# Mutating a nanobody against a PqqD family protein

The target was a PqqD family protein from *Dyadobacter sediminis*.

Target sequence: MTTYSLKKQDLVHSTFGETSLWMIKENGHIVELNESAQFIIDLLSQQNQTADSILAAVCAEYDVAASECQSDVTQTIDDLVMAGLLDVC

Starting nanobody (VHH), numbered sequentially along the chain: DVQLQESGGGLVQAGGSLRLSCAASGSTLRDYSVGWWRQAPGKEREFVARINIDGSIELADSVKGRFTISIDSAENTLALQMNRLKPEDTAVYYCFAERRLRYWGQGTQVTVSS

The two are predicted to dock like this:
């Protein structure tokens, strides 16, 4: 079963106002998350998740149908992996 | 992973020019909304310029007519040409690339002396 995990040990998190900033320790690169991306990171800070469990949680939080947000959620997860915030387990 | 590195900052006399560059690796800048913000000491970050994914350009009112933003697709670099610089333009300049996430460079200092 494919799951995602937050790469906590590789990251520094900072909040400035409503903005969440994440720095990759190795190279100092900084990524700014929007509200929905930060919501996904918060889920993964609690436990590892599958793409389906992330989608279900996002749909419940923002009161939208899965068919309306599946592509965006999937692409956001992919972007978070490529940015170095998430691992695929 | 989009990695951004600014260069070209420095000390310049008022009325002078500087060209900032932002080299990108890991992804093609044309696939992102790209641009510049700046932050002067003790002040909040201020928007400077952006090229949207559709190619449209936005400039802050304070820099219109003086600054030009462009992408060199062959070199995968973002440039900010700054002319007729004023002491008020003194700041650390940060480039960004944005799609769902916004990626920031580490900044380059521009100092405009009178």
């Amino acid at each position: 079963m494919t799951t995602y995990s937050l790469k906590k040990q590789d990251l520094v998190h900072s909040t400035f106002g409503e903005t969440s900033l994440w720095m990759i320790k190795e190279n100092g690169h900084i990524v700014e998350l929007n509200e929905s991306a930060q919501f996904i990171i918060d889920l993964l800070s609690q436990q590892n998740q599958t793409a389906d469990s992330i989608l279900a949680a996002v749909c419940a939080e923002y009161d939208v149908a899965a068919s309306e947000c599946q592509s965006d959620v999937t692409q956001t997860i992919d972007d978070l992996v490529m940015a170095g915030l998430l691992d695929v387990c | 992973d989009v990695q951004l590195q600014e260069s070209g900052g420095g000390l310049v006399q008022a009325g002078g020019s500087l060209r900032l560059s932002c080299a990108a690796s890991g992804s093609t800048l044309r696939d992102y909304s790209v641009g510049w913000w700046r932050q002067a000491p003790g002040k909040e970050r201020e928007f400077v310029a952006r090229i949207n994914i559709d190619g449209s350009i936005e400039l802050a009112d304070s820099v219109k007519g003086r600054f030009t933003i462009s992408i060199d697709s062959a070199e995968n670099t973002l440039a900010l040409q700054m002319n007729r610089l004023k002491p008020e333009d003194t700041a650390v300049y940060y480039c960004f690339a944005e799609r769902r996430l916004r990626y920031w460079g580490q900044g380059t200092q521009v100092t405009v002396s009178s």

All structures here were predicted, and every statement about binding rests on a computed assessment of their interfaces, not on a measurement.

## 1. D31E

The mutation D31E, in CDR1 of the nanobody, left the ranking about where it was. Neither aspartate nor the longer glutamate kept a steady contact with the target, which probably explains why the extra reach mattered so little. Elsewhere, binder D1 came to rest against target M82, and binder R100 lost its salt bridge to target D72. The starting design remained the parent for the next step.

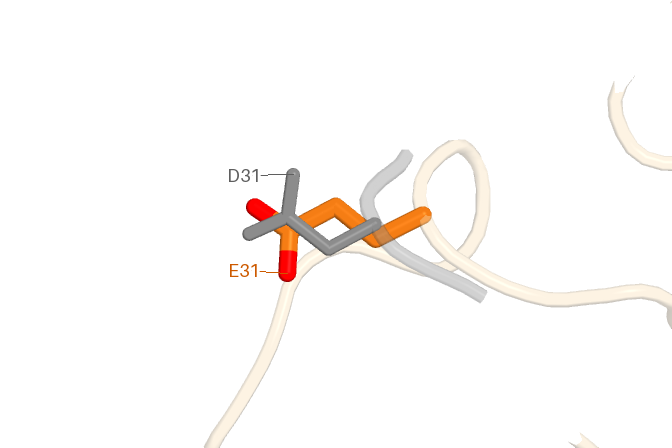
Close-up of binder D31E, with the old side chain in gray and the new one in orange; target residues, blue in these close-ups, are too distant to be drawn here. Here and below, any dashes link polar atoms that lie close in one sampled model; the text follows the consensus of the predictions, so the two can differ.

## 2. R102Y

With R102Y in CDR3, the design ranked worse than the parent. Binder R102 had formed a backbone-to-backbone hydrogen bond with target E32, lain against that residue and made a salt bridge to it. The variant could not be placed reliably, so the tyrosine's contacts were unknown. A rigid, neutral ring was plausibly a poor substitute for a flexible, positive side chain beside a glutamate. R102 was retained.

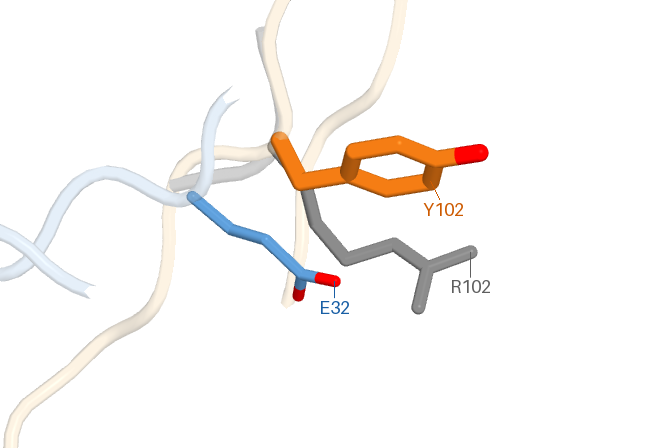
Binder R102Y beside target E32.

## 3. N52L/R99N

Pairing N52L in CDR2 with R99N in CDR3 made no appreciable difference to the ranking. Binder position 52 had no lasting contact with the target as either residue. Binder R99 had formed a salt bridge with target D79, which the shorter, neutral asparagine only grazed.

Binder R100 lost its salt bridge to target D72 but gained a backbone hydrogen bond to target N34, and binder D1 settled against target M82. These gains may have offset the lost charge pairs. Neither mutation was carried forward.

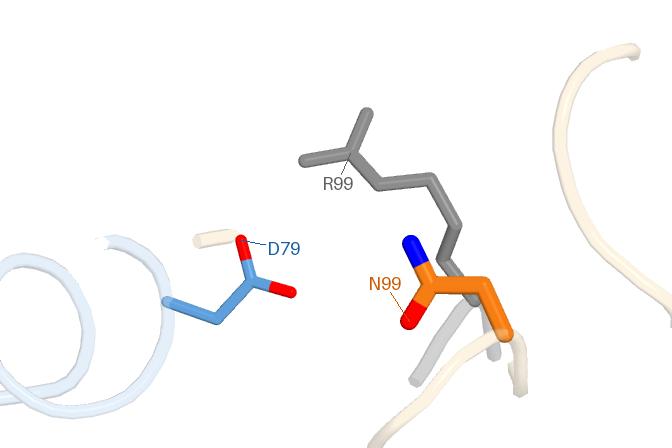
Binder R99N with target D79.

## 4. Y103L

Y103L, in CDR3, was predicted to bind more tightly than the parent. The tyrosine had rested on target V31 and A83, whereas the leucine rested on V31 alone. Near the binder's N-terminus, V2 gained both packing and a backbone-to-backbone hydrogen bond with target M82. Binder R100 gave up its salt bridge to target D79 and picked up a backbone hydrogen bond to target N34.

A smaller aliphatic side chain may have let the neighbouring framework settle onto the target while preserving a hydrophobic contact. This variant became the parent.

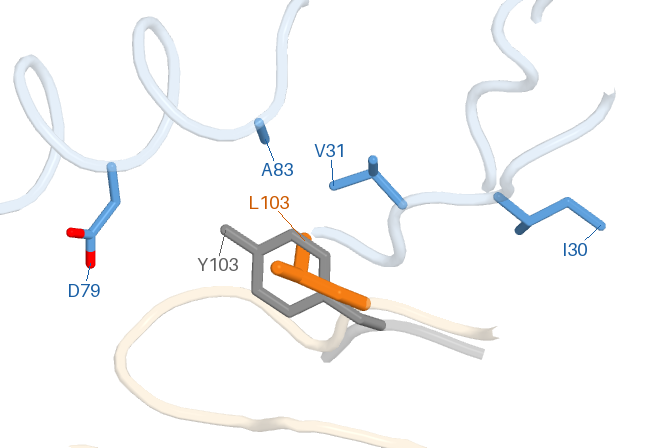
Binder Y103L among target I30, V31, D79 and A83.

## 5. R102H

The CDR3 mutation R102H ranked far worse. In the parent, binder R102 lay against target E32 and the two backbones were hydrogen bonded. With histidine, the prediction settled on no dependable arrangement. Histidine is shorter than arginine and mostly uncharged at neutral pH, so it may have been unable to lie along the glutamate in the same way. The mutation was dropped.

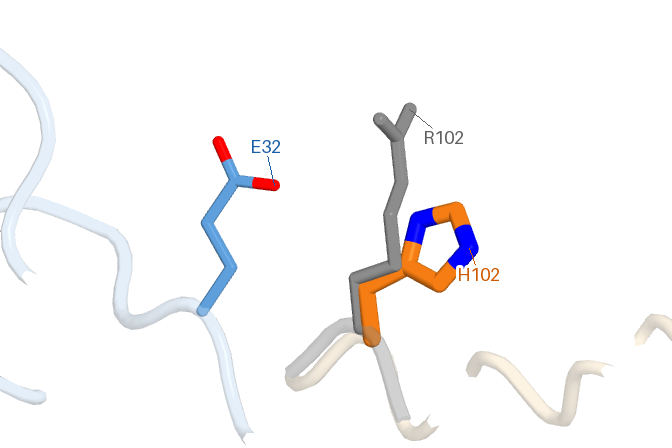
Binder R102H next to target E32.

## 6. L101F

Introducing L101F into CDR3 gave a design predicted to bind far more weakly. Binder L101 had nestled among target V31, L33, D79 and L80, a largely hydrophobic pocket where a strand meets a helix. No trustworthy binding geometry emerged for the variant. Since phenylalanine is also hydrophobic, the likelier problem was the size and flat shape of its ring. The parent stayed as it was.

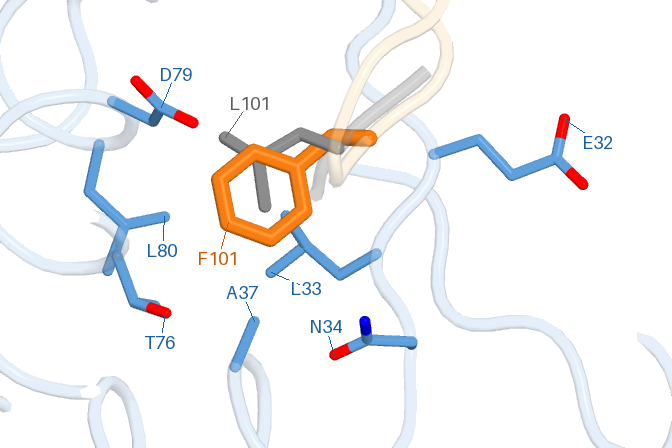
Binder L101F with surrounding target residues, including L33, A37, T76, D79 and L80.

## 7. S27T/L101I

The combination of S27T in CDR1 and L101I in CDR3 ranked better than the parent. Binder residue 27 only brushed target M82, whether serine or threonine, and binder I101 met the same target residues as the leucine had: V31, L33, D79 and L80.

The contacts therefore did not explain the gain. Isoleucine branches closer to the backbone and may have fitted the pocket more snugly, but this step alone could not separate the two mutations. Both were carried forward alongside Y103L.

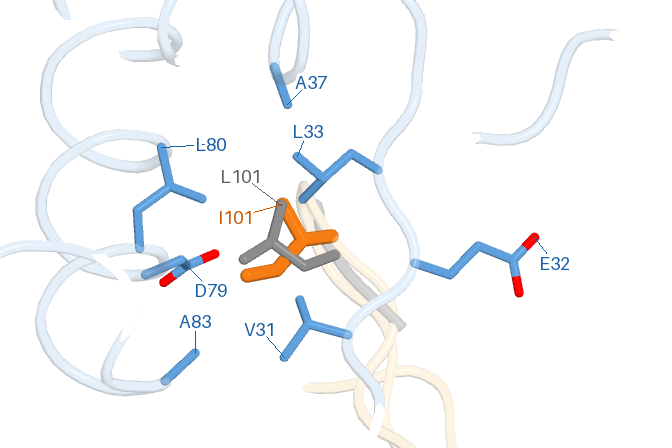
Binder L101I amid target residues including V31, L33, D79 and L80.

## 8. T27N/R99Y

T27N in CDR1 and R99Y in CDR3 together ranked far worse. In the parent, binder T27 made only glancing contact with target M82, while binder R99 leaned on target Q75 and formed a salt bridge with target D79. The variant's position on the target was uncertain. Exchanging a positive charge for a bulky ring beside an aspartate was a plausible cause, although a contribution from T27N could not be excluded. Both were discarded.

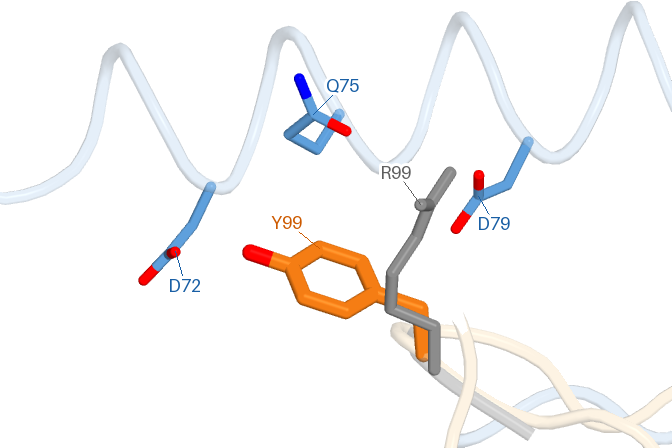
Binder R99Y near target D72, Q75 and D79.

## 9. R102F/L103Y

The adjacent CDR3 mutations R102F/L103Y made predicted binding far weaker. Binder R102 had supplied packing and a backbone hydrogen bond at target E32, and binder L103 had covered target V31. The aromatic pair yielded no reliable model of the complex. The result agreed with the poor showing of rings at binder position 102 and the earlier preference for leucine over tyrosine at 103, but each mutation's share was unknown. The parent was kept.

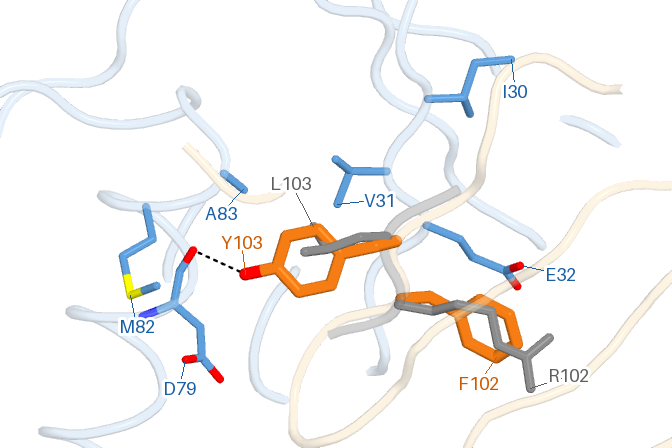
Binder R102F/L103Y with target I30, V31, E32, D79, M82 and A83.

## 10. T27L/R100V

A variant carrying T27L in CDR1 and R100V in CDR3 ranked worse. Binder R100 had formed a salt bridge with target D72 and a hydrogen bond to target Q75, while lying against Q75 and T76. Valine preserved that packing and made backbone hydrogen bonds to target N34 and D79, but its short, nonpolar side chain could reproduce neither the salt bridge nor the bond to Q75.

Binder L27 and Y32 now both pressed on target M82, and binder V2 lost its backbone hydrogen bond to that residue. Polar losses at either site may have outweighed the added packing. Neither mutation was adopted.

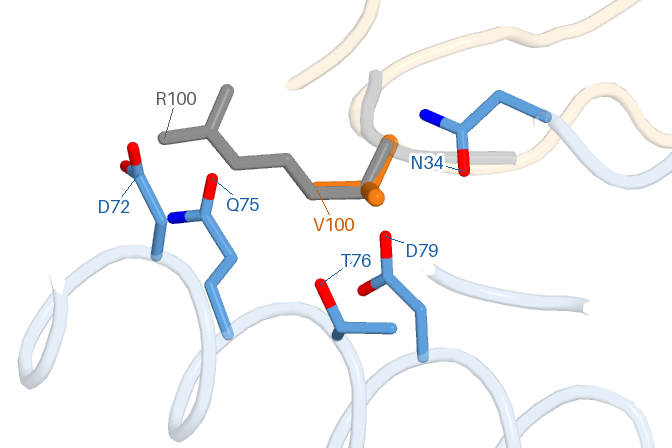
Binder R100V with target N34, D72, Q75, T76 and D79.

## 11. R99K

R99K, in CDR3, was predicted to bind more weakly than the parent. The arginine had lain against target Q75 and paired its charge with target D79. Lysine kept neither interaction and only skimmed D79. Positive charge alone thus seemed insufficient, perhaps because arginine's longer reach and broad guanidinium group were better suited to engaging this helix. R99 stayed in place.

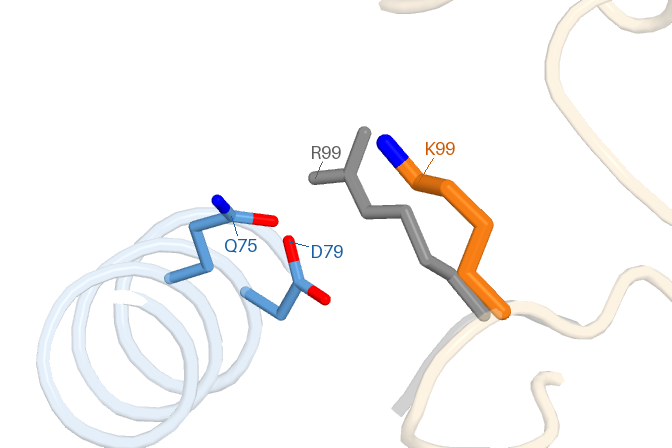
Binder R99K beside target Q75 and D79.

## 12. I101W/R102Y

With I101W/R102Y in CDR3, the design ranked far worse. Binder I101 had occupied the pocket lined by target V31, L33, D79 and L80, and binder R102 had paired with target E32. The new side chains could not be located with confidence. Tryptophan was probably too large for a site that had already disfavored phenylalanine, but R102Y had been harmful alone, so the loss could not be assigned to I101W. The parent was unchanged.

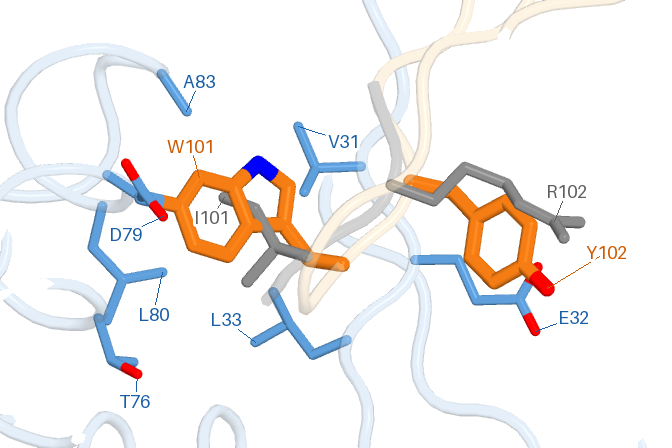
Binder I101W/R102Y with target residues including V31, E32, L33, D79 and L80.

## 13. R102S

The single CDR3 mutation R102S ranked worse than the parent. Serine maintained the backbone-to-backbone hydrogen bond with target E32 but lost the packing that arginine had provided against it. This suggested that avoiding a ring was not enough at binder position 102, and that the long arginine side chain made a contribution of its own. The mutation was set aside.

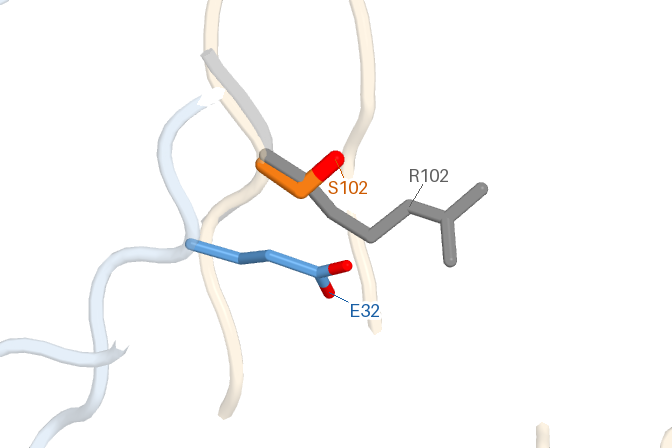
Binder R102S alongside target E32.

## 14. L103V

L103V, in CDR3, gave tighter predicted binding. Leucine had sat against target V31, whereas valine only lightly touched target I30, V31 and A83. The gains appeared earlier in the loop, where binder R99 formed a hydrogen bond to the backbone of target Q75 and binder R100 added packing against target D72. Binder Q106 lost its packing against target H29.

As in step 4, a smaller residue at binder position 103 did better despite making less direct contact, possibly because it let the rest of CDR3 seat more closely against the helix. The V103 variant became the parent.

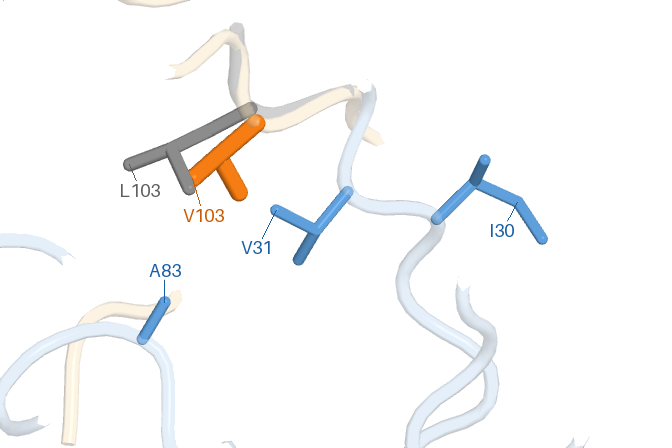
Binder L103V near target I30, V31 and A83.

## 15. Y32L

The CDR1 mutation Y32L ranked better than the parent. The tyrosine had made marginal contact with target D79 and M82, and the leucine had no persistent contact at all. No new interaction accounted for the improvement. Removing a bulky ring from the rim of the interface may have eased crowding, though that remained conjecture. Y32L was carried forward.

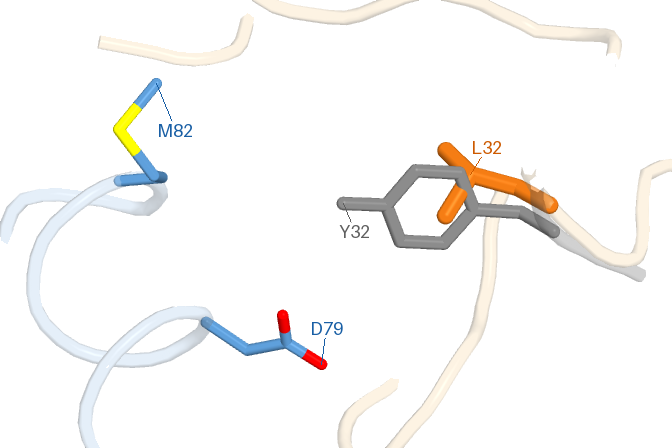
Binder Y32L with target D79 and M82.

## 16. I101L

I101L, which restored the starting residue at this CDR3 position, ranked far worse. Both isomers contacted target V31, L33, D79 and L80. With leucine, however, binder R99 no longer lay against target Q75 and D79, while binder R100 gained a backbone hydrogen bond to target N34 and binder V103 gained packing against target V31.

The position of the side-chain branch appeared to influence how the surrounding loop sat. This step isolated a preference for isoleucine in this parent, supporting the idea that L101I had contributed in step 7. I101 was retained.

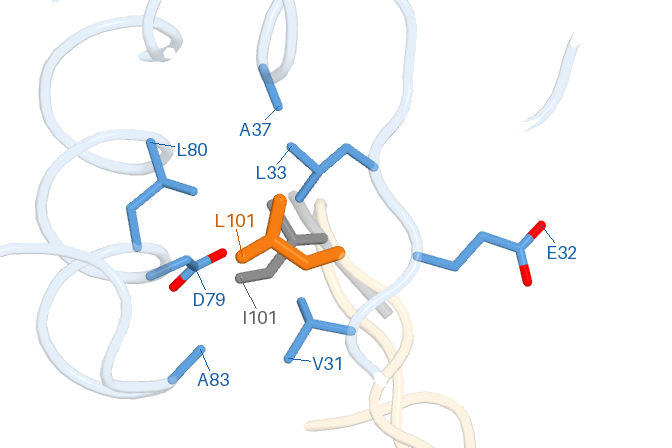
Binder I101L surrounded by target residues including V31, L33, D79 and L80.

## 17. R100L/V103Y

The CDR3 pair R100L/V103Y was predicted to bind far more weakly. Binder R100 had stretched across target D72, Q75 and T76, with a salt bridge to D72 and a backbone hydrogen bond to target D79. Binder V103 had just reached target I30, V31 and A83. The variant had no well-defined placement on the target. Leucine removed a charge facing an acidic helix and tyrosine restored bulk where smaller residues had done better, so either could have contributed. Neither was kept.

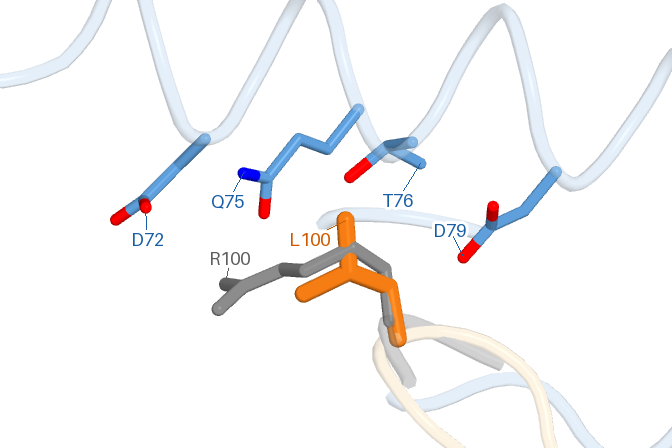
Binder R100L, with the variant overlaid on the parent's pose, beside target D72, Q75, T76 and D79.

## 18. I101S/V103I

Combining I101S and V103I in CDR3 produced a design that ranked far worse. In the parent, binder I101 filled the pocket formed by target V31, L33, D79 and L80, with binder V103 lightly touching the surface nearby. The variant's modelled complex was too uncertain to interpret. A small, polar serine would probably have left the hydrophobic pocket underfilled, although the added bulk at position 103 may also have mattered. The parent stood.

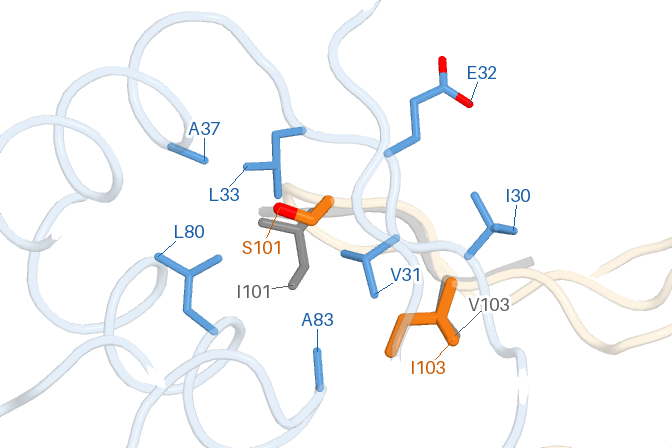
Binder I101S/V103I with target I30, V31, E32, L33, A37, L80 and A83.

## The final design and what the target favors

The best design came from step 15. It carried S27T/Y32L/L101I/Y103V relative to the starting nanobody, ranked far better than that design, and had a confidently predicted interface.

Final sequence: DVQLQESGGGLVQAGGSLRLSCAASGTTLRDLSVGWWRQAPGKEREFVARINIDGSIELADSVKGRFTISIDSAENTLALQMNRLKPEDTAVYYCFAERRIRVWGQGTQVTVSS

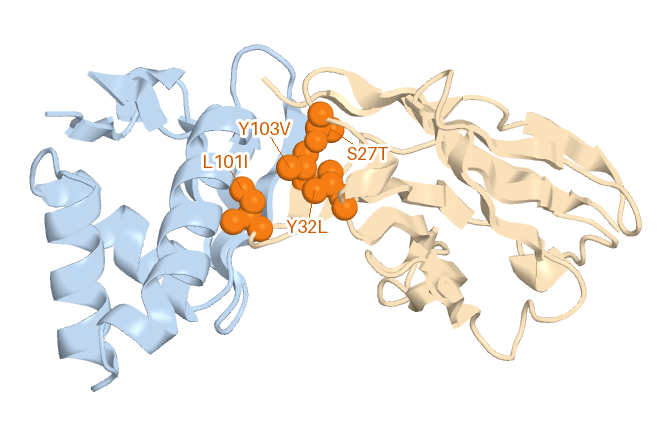
The whole final complex, with the target in pale blue, the binder in pale orange and the side chains that differ from the start as orange spheres.

In the final model, CDR3 and nearby framework residues carried the interface across a target strand and helix. Along the strand, binder R102 and W104 formed backbone-to-backbone hydrogen bonds with target E32 and I30, respectively, and W104 also lay against I30 and hydrogen bonded to E32. Binder V2 engaged target M82, binder Q3 and L4 met target H29, and binder Q106 bonded to the backbone of target N27. These framework positions were never mutated, so their side-chain preferences remained untested.

The predictions favored isoleucine at binder position 101, in the pocket formed by target V31, L33, D79 and L80. Around it they favored arginines facing acidic target residues: binder R99 with D79, R100 with D72 and R102 with E32. The case for R100 was less direct, since it was only ever changed alongside another residue. At binder position 103, valine was preferred to leucine and leucine to tyrosine. In CDR1, leucine was preferred to tyrosine at 32, while the value of T27 was never isolated.

The predictions argued against aromatic rings at binder positions 101 to 103, against shortening R102 to serine, and against even the conservative swaps R99K and I101L. Overall, they favored a loop that paired its backbone with the target strand, set a compact branched side chain in the pocket, reached the surrounding carboxylates with arginines and carried little bulk at the rim.